Reading a nanobody interface on PAI 2, mutation by mutation

A lone tryptophan, in a proline-rich loop beside an arginine-bearing helix, is the landmark of this site on the target, protease synthase and sporulation protein PAI 2. The binder is a nanobody, whose three variable loops are called CDR1, CDR2 and CDR3.

Target sequence: MFVPASFAETDTAKLHEFMRRYSFAVLTTHGADGLTANHLPLLLDAEAGPRGRLFGHMARANPQWRQAGGEALAVFSGPHTYVSPTWYEEEGTVPTWNYVAVHAYGRFQIVEDDDELLEILRRSVATYESTMPAPWSFDDSAASVRGQLKAIVGFHVEITRLEGKWKLNQNHPERRRRRVAEELESRDDADSVAIAELMRQSLE

Starting nanobody: QVQLQESGGGLVQAGGSLRLSCVASGRTSSLGSMVWFRQAPGKERKFVAAIIFGDLQYAESVKGRFTISRDNAKNTVHLQMNSLKPEDTAVYYCHSRDYRSSKNYWGKGTQVTVSS

Predicted starting complex, target first:
């Protein structure tokens, strides 16, 4: 990712927090047949190695798992919004986009062990069901559940590099940044409000 | 087996504060989450706040007023409730899930009553 110094976020704990919050990511892989990308949940084991490890699953019919053994790029996308130069109330300015994103690079590997695959599924269910008032669960000791594992492929990505970009007008004077935050706060969409909040935090 | 025990409920005036605690005991090594729910009389149980594999989540109705935190040394999760309103009156339940066995555990609940 192109990350100018003024937009760089390098705090691993902050990058991990972001990845947990925006866990529905793009997994990009490469093989002899070229590039493949899919949208899927990517969960984080922050304690696995110095940068953490991603894990997830996909349908066996999804051919992306056949590109295992190579490098993967996981793209975690946060809020993004257009910034009009008219909001600066100054001449000689240009339009831009403010946004936040994390890129994780690592080794893409298949989970072959059924017990490890079940653990991936249990953690996924726990992550997304735990806020439900009657959380769904399955009995993973049942033979029928283990038979259903044939329809999916588990995987992990051993993270070798993390890159964070918080593009929040940091290259502009404080007066411009405050005018942009005020304008975004007044808008009727969640992304504009979320970027304004991040801009306010960055001004502290 | 896992047991969850809530404490810290009580009667409080509107605008006041309470601190709830949930202590987990037993075989707790596979607990990936600690979640607060509440149930007002005649209402469905509703999500309040959670720590799920280290991620903090809040219901929209309590953001900015409630704070969830964890003391790993004591297997305890706290819910700090500030700026309490009469609509916060409910029985508060602690929930956790052993993600390896898929067993769900609930506390018995603690009553919070906010008078105007």
């Amino acid at each position: 990712m192109f990350v100018p110094a003024s937009f760089a976020e390098t705090d691993t704990a902050k990058l991990h927090e972001f990845m947990r919050r925006y866990s529905f990511a793009v997994l990009t892989t490469h093989g002899a047949d070229g590039l493949t990308a899919n949208h899927l949940p990517l969960l984080l084991d922050a304690e696995a190695g110095p940068r953490g490890r991603l894990f997830g699953h996909m349908a066996r019919a999804n051919p992306q798992w056949r590109q295992a053994g190579g490098e993967a790029l996981a793209v975690f996308s946060g809020p993004h919004t257009y910034v009009s130069p008219t909001w600066y109330e100054e001449e000689g300015t240009v339009p831009t986009w403010n946004y936040v994103a994390v890129h994780a690079y690592g080794r893409f590997q298949i989970v072959e062990d059924d017990d490890e695959l079940l653990e991936i599924l249990r953690r996924s269910v726990a992550t997304y069901e735990s806020t439900m008032p009657a959380p769904w669960s399955f009995d993973d000791s049942a033979a029928s559940v283990r038979g259903q594992l044939k329809a999916i492929v588990g995987f992990h990505v051993e993270i070798t590099r993390l890159e964070g970009k918080w593009k929040l007008n940091q290259n502009h004077p404080e007066r411009r940044r405050r005018r942009v935050a005020e304008e975004l706060e007044s808008r009727d969409d969640a992304d504009s409000v979320a970027i304004a909040e991040l801009m306010r935090q960055s001004l502290e | 087996q896992v047991q969850l025990q809530e404490s810290g409920g009580g009667l409080v005036q509107a605008g006041g504060s309470l601190r709830l605690s949930c202590v987990a005991s037993g075989r707790t090594s596979s607990l990936g989450s600690m979640v607060w729910f509440r149930q007002a009389p005649g209402k469905e149980r509703k999500f309040v706040a959670a720590i799920i594999f280290g991620d903090l989540q809040y219901a929209e109705s309590v953001k900015g007023r409630f704070t969830i935190s964890r003391d790993n040394a004591k297997n305890t999760v706290h819910l700090q409730m500030n700026s309490l309103k009469p609509e916060d009156t409910a029985v508060y339940y602690c929930h956790s899930r052993d993600y390896r066995s898929s067993k769900n555990y609930w506390g018995k609940g603690t009553q919070v009553t906010v008078s105007s």

All structures and outcomes here are computed, and none is measured at the bench. Numbering runs sequentially along each chain, without an antibody numbering scheme. Every mutation is in the binder, and each variant is compared with the parent sequence, meaning the best design so far.

1. What do F53Y in CDR2 and Y99K in CDR3 do? The starting nanobody cannot be placed reliably on the target, so neither old residue has known partners. Prediction: the variant ranks worse. It too lacks a dependable pose, leaving no contacts to explain the effect of the added hydroxyl and positive charge.

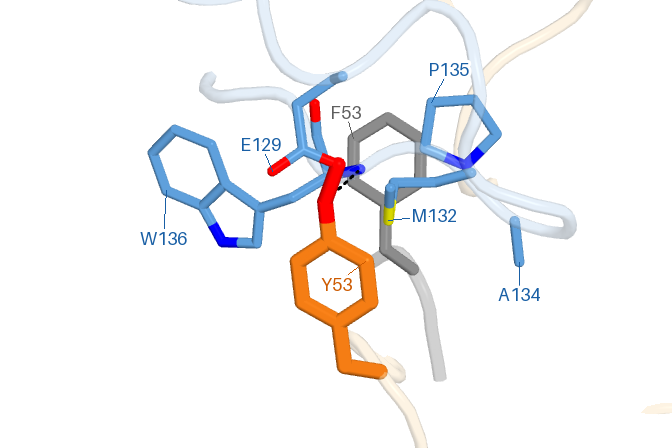
F53Y near target E129, M132 and W136, with the old binder laid onto the new pose; old side chains are gray, new ones orange and target residues blue. The close-ups each come from a single predicted structure, whose polar contacts are dashed; the description keeps to bonds found in a majority of the models.

2. How does the design respond to D55N in CDR2 and R100K in CDR3? Both old residues lack assignable contacts. Prediction: the ranking is about unchanged, and the parent stays. Removing one negative charge and exchanging one basic side chain for another leaves the placement unresolved.

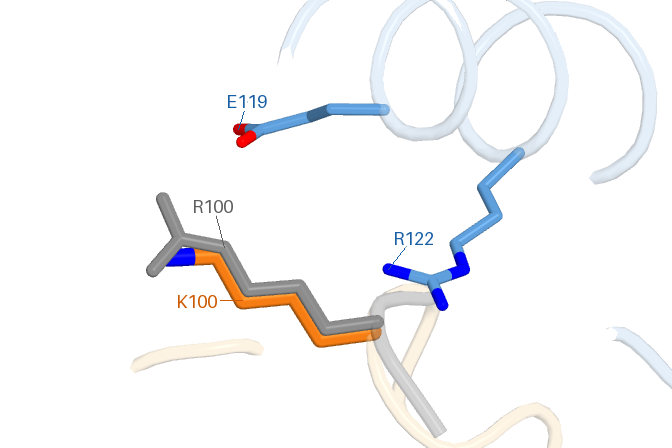
R100K with target E119 and R122.

3. What if CDR3 takes R100Y and N104L? The partners of the old arginine and asparagine are unknown. Prediction: this pair ranks lower. The loop is more hydrophobic, but no trustworthy interface emerges to show why that fares poorly.

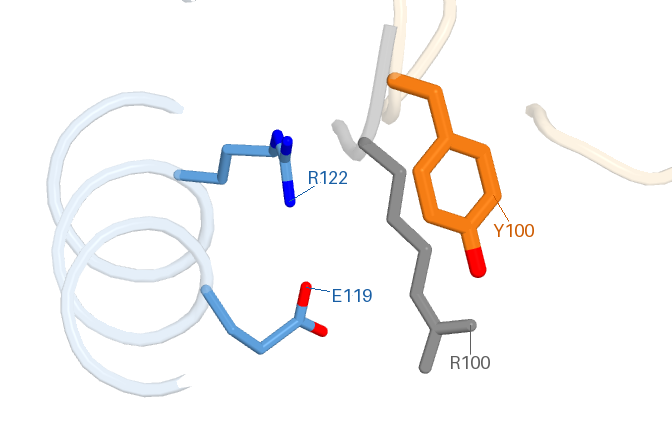
R100Y with target E119 and R122.

4. What comes of S33H and V35A in CDR1, together with R97L and R100H in CDR3? None of the old residues has an established contact. Prediction: the combination ranks worse. Its position on the target remains uncertain, and the decline cannot be assigned to any one mutation.

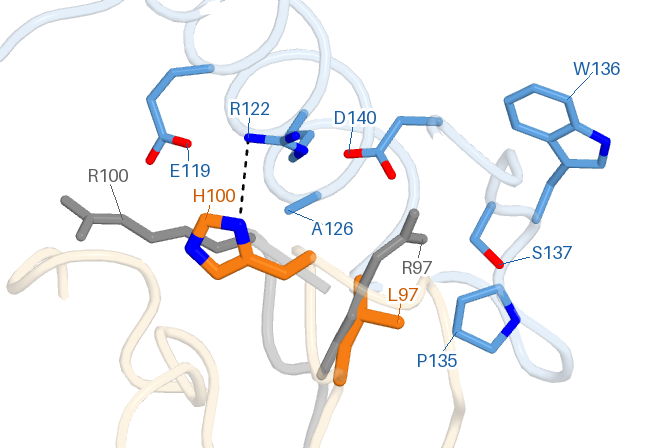
R97L and R100H with target E119, R122, A126 and W136.

5. How does F53L fare alone? The CDR2 phenylalanine still has no identified partner. Prediction: it ranks below the parent. Leucine keeps the hydrophobic character but gives up the flat ring, so the ring may matter, although no reliable pose shows how.

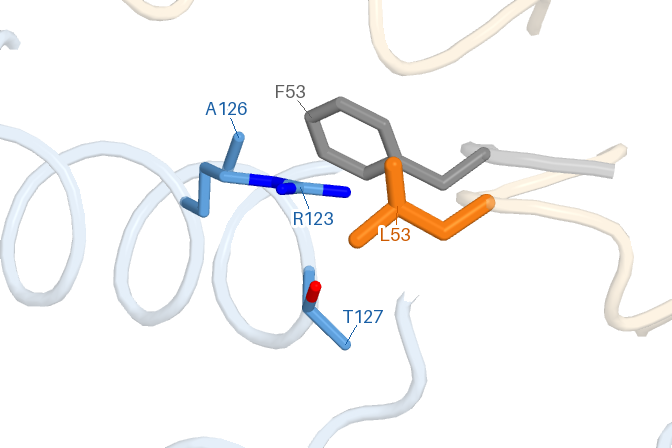
F53L with target R123, A126 and T127.

6. What happens with V35L in CDR1 and I52L, F53V and G54F in CDR2? The old contacts are again undefined. Prediction: the variant ranks worse. Redistributing hydrophobic bulk produces no settled pose and so no structural explanation. The starting sequence remains the parent.

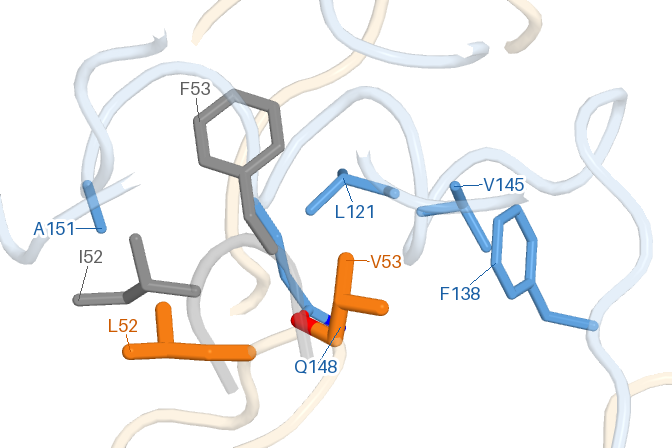
F53V and I52L near target L121, F138 and V145, with the old binder laid onto the new pose.

7. What do D55L in CDR2 and S102N in CDR3 bring? Neither old residue has a known place on the target. Prediction: the variant ranks better and becomes the parent. It now has a credible pose, in which L55 lies against target R20 and R21, while N102 contacts target F138 and hydrogen-bonds to its backbone. Arginine has a hydrocarbon stem that leucine can rest on, and asparagine's amide suits an exposed backbone. Either mutation, or both, could be responsible.

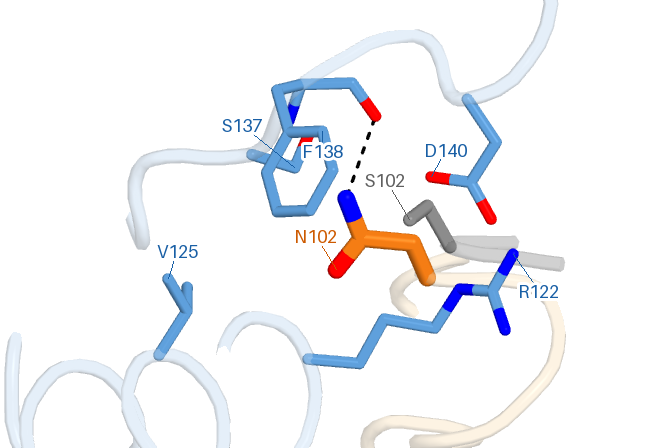
S102N with target R122, S137, F138 and D140.

8. What follows from Q57M in CDR2 and S101T in CDR3? Q57 only grazes target T131, and S101 has no lasting contact. Prediction: the variant ranks level with the parent and is not kept. M57 sits more fully against target T131, while T101 finds no regular partner. These positions seem peripheral, since the extra contact brings no evident gain.

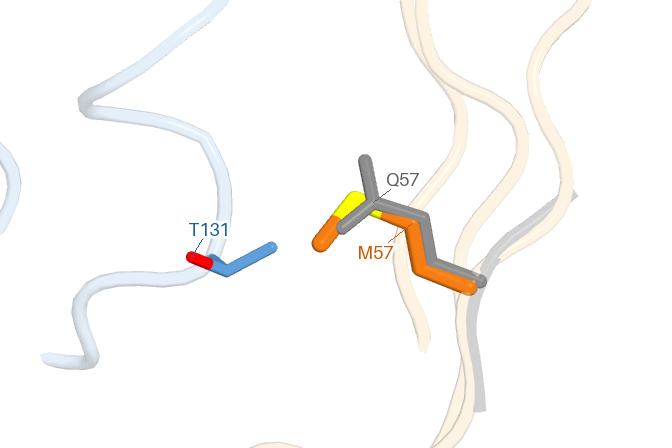
Q57M with target T131.

9. What is the effect of N102V? In CDR3, N102 touches target F138 and hydrogen-bonds to its backbone. Prediction: predicted affinity decreases. The pose becomes unreliable again. Valine's side chain cannot form hydrogen bonds, so this single mutation suggests that the amide helps anchor CDR3.

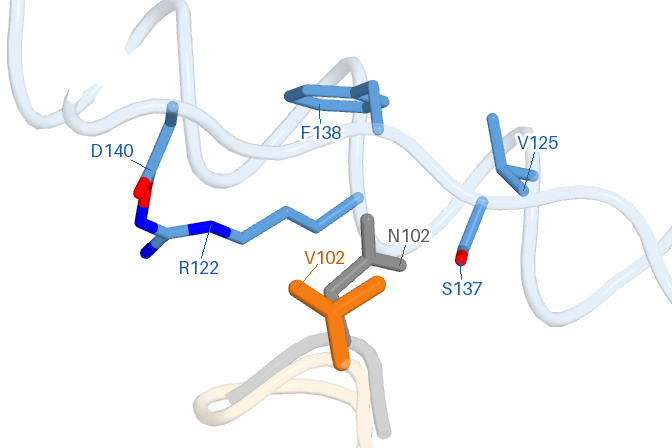
N102V with target S137, F138 and D140.

10. How do A50T, I52L and L55Y in CDR2 combine with N104H in CDR3? A50 brushes target T131, I52 rests on target T127 and S130, L55 meets target R20 and R21, and N104 skims target P135 and S137. Prediction: the variant ranks far lower. No dependable pose survives. Reshaping several CDR2 side chains may spoil the fit, but the mutations cannot be judged separately.

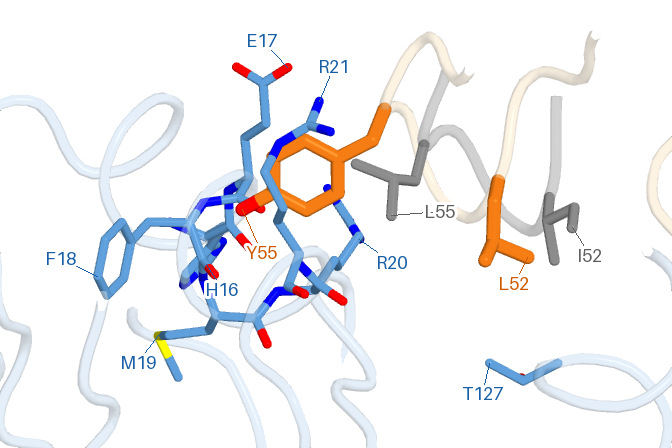
L55Y and I52L near target R20, R21 and T127, with the variant laid onto the earlier design's pose.

11. What about A50L and F53P, both in CDR2? A50 has only slight contact with target T131, whereas F53 lies across target R123, A126 and T127. Prediction: predicted affinity decreases sharply. The binder can no longer be placed with confidence. Proline removes the aromatic ring and restricts the backbone, while leucine adds bulk at position 50; either could disturb the loop.

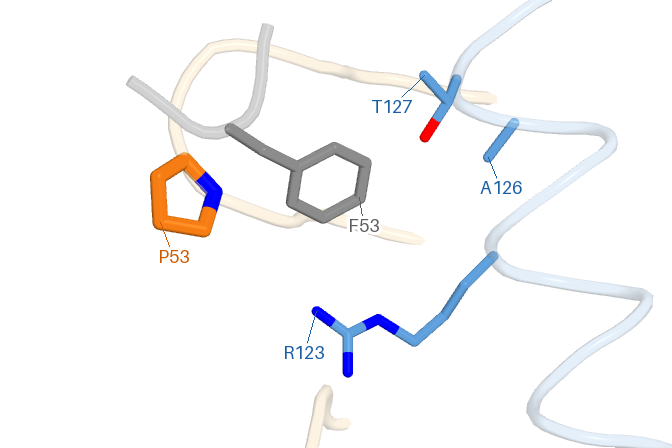
F53P with target R123, A126 and T127.

12. What does G54D do alone? This CDR2 glycine makes no consistent contact with the target. Prediction: the ranking holds about steady, and the parent is retained. D54 forms a salt bridge with target R20. A surface charge pair may gain little over the same groups interacting with water, which would explain the neutral result.

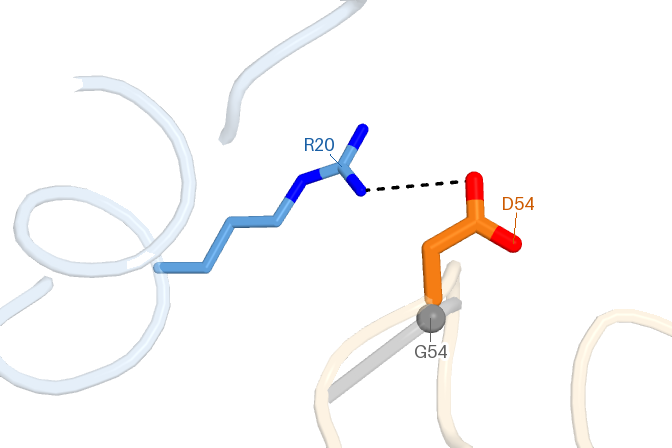
G54D with target R20.

13. Where do S33N, F53Y, L55D and Y99E lead? In CDR1, S33 hydrogen-bonds to target S130. In CDR2, F53 covers target R123, A126 and T127, and L55 leans on target R20 and R21. In CDR3, Y99 lies against target E119 and R123. Prediction: the variant ranks much worse. Its pose is unresolved. Acids might look suited to so many arginines, but these replace side chains that supply hydrophobic surface, and E99 could also repel target E119. No single cause is isolated.

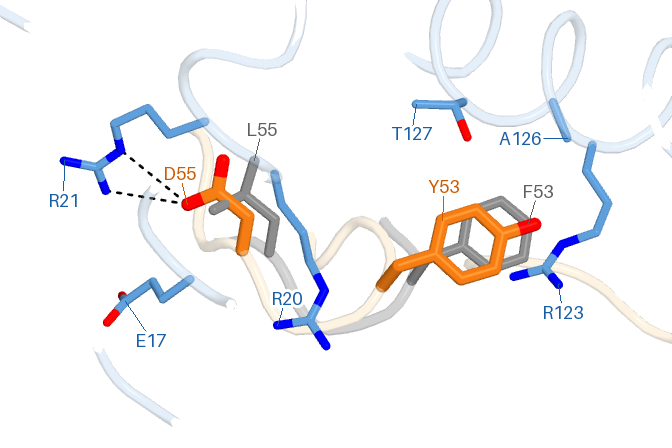
F53Y and L55D with target R20, R21, R123 and T127.

14. What results from S33I in CDR1, G54D and Q57K in CDR2, and R97I in CDR3? S33 hydrogen-bonds to target S130, G54 has no regular partner, and Q57 grazes target T131. R97 contacts target A126 and S137 and hydrogen-bonds to the backbone of target W136. Prediction: the variant ranks far better, and all four mutations carry forward. I33 now rests on target A126, and I97 on target A126, S130 and P135. D54 has no steady contact, and K57 only skims target T131. Elsewhere, Y99 gains target R122, F53 leaves target A126 and T127, and R100 loses a backbone hydrogen bond to target R122. Burying the small target alanine under two isoleucines plausibly outweighs the lost hydrogen bonds, though the credit belongs to the set.

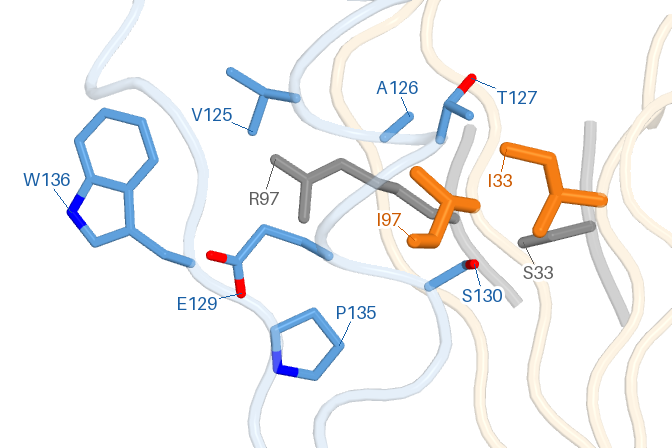
R97I and S33I with target A126, S130, P135 and W136.

15. How does the interface take I52D? In CDR2, I52 sits against target T127 and S130. Prediction: the variant ranks lower and is dropped. D52 makes only glancing contact with target R20. I33 shifts from target A126 to T127, while D54 and L55 pick up target E17. Aspartate probably cannot replace the nonpolar cover that isoleucine gives the helix, and the neighbors appear to slide as a result.

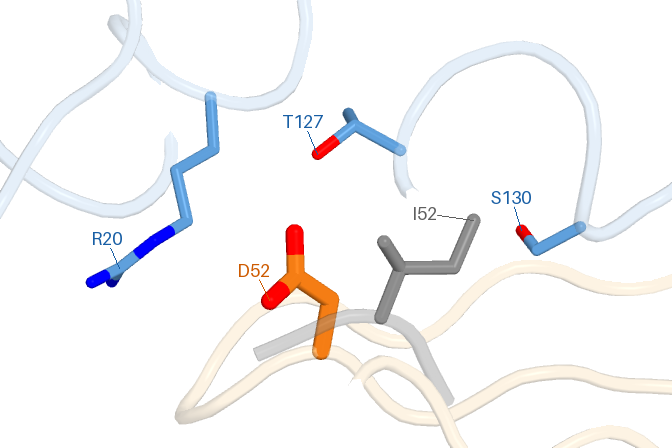
I52D with target R20, T127 and S130.

16. What does N104H do by itself? In CDR3, N104 just reaches target P135 and S137. Prediction: predicted affinity increases, and this variant becomes the parent. H104 lies firmly against both target residues, probably because its flat ring offers the proline a broader face. The same mutation was part of the much poorer variant 10, a reminder that a group's outcome is no verdict on each member.

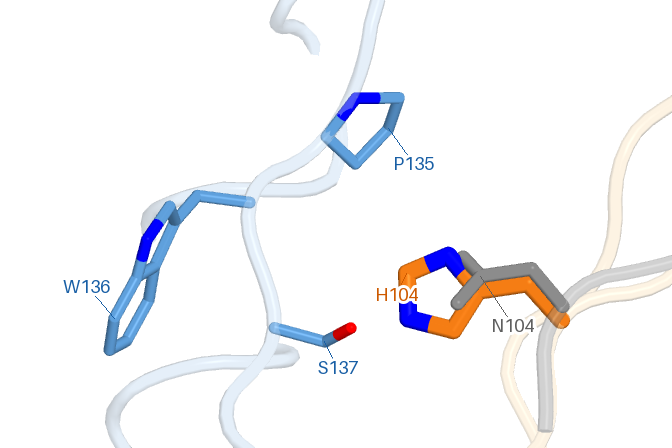
N104H with target P135, W136 and S137.

17. What changes with L55R? In CDR2, L55 rests on target R20 and R21. Prediction: the variant ranks far worse. R55 still touches both, but brings its positive charge close to target R21. The backbone hydrogen bond from binder L56 to that arginine disappears, while K57 settles onto target T131. Charge repulsion is the likely cause, even though the side-chain contact persists.

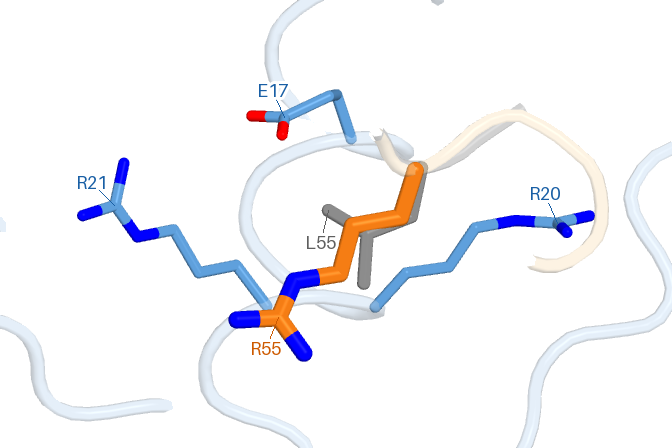
L55R with target E17, R20 and R21.

The best design overall is variant 16, which carries S33I, G54D, L55 in place of D55, Q57K, R97I, S102N and N104H. It ranks far above the start and has a confidently predicted interface.

Final nanobody: QVQLQESGGGLVQAGGSLRLSCVASGRTSSLGIMVWFRQAPGKERKFVAAIIFDLLKYAESVKGRFTISRDNAKNTVHLQMNSLKPEDTAVYYCHSIDYRSNKHYWGKGTQVTVSS

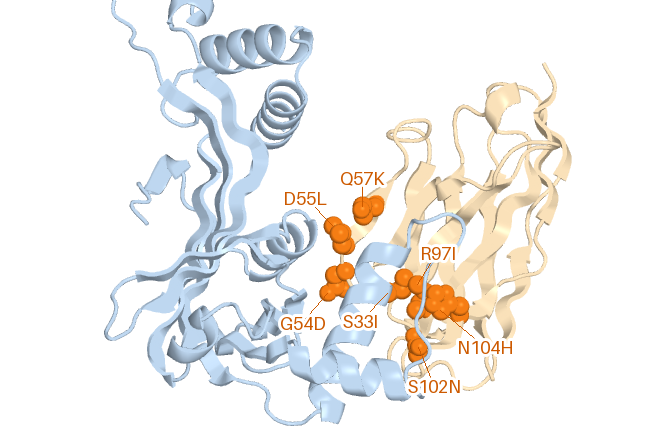
The final complex, with the target pale blue, the binder pale orange and side chains that differ from the start as orange spheres.

What does this target want from a binder? The predictions favor hydrophobic cover over the helix face at target A126, T127 and S130, supplied by binder I33, V35, I52 and I97. On the target's arginines they favor uncharged side chains with broad contact surfaces: L55 on R20 and R21, F53 on R20 and R123, and Y99 on R123 and neighboring E119. The backbone of binder L56 adds a hydrogen bond to target R21, and binder R100 forms a salt bridge with target E119.

Along the target's loop, the predictions favor an amide at binder position 102 for the backbone of target F138, and a histidine ring at 104 against target P135 and S137. Binder H95 also meets that proline. The nanobody framework contributes through F37 on target T131 to P133, F47 on target T131, and R45 bonding to the backbone of target P133, although these positions are never varied.

The changes to avoid, by the same predictions, are a positive charge at binder position 55, an acid at 52 and valine at 102. Position 53 is best left as phenylalanine, since every variant that replaces it ranks lower, though only F53L tests it alone. Added contacts at binder positions 54 and 57 bring no clear predicted benefit.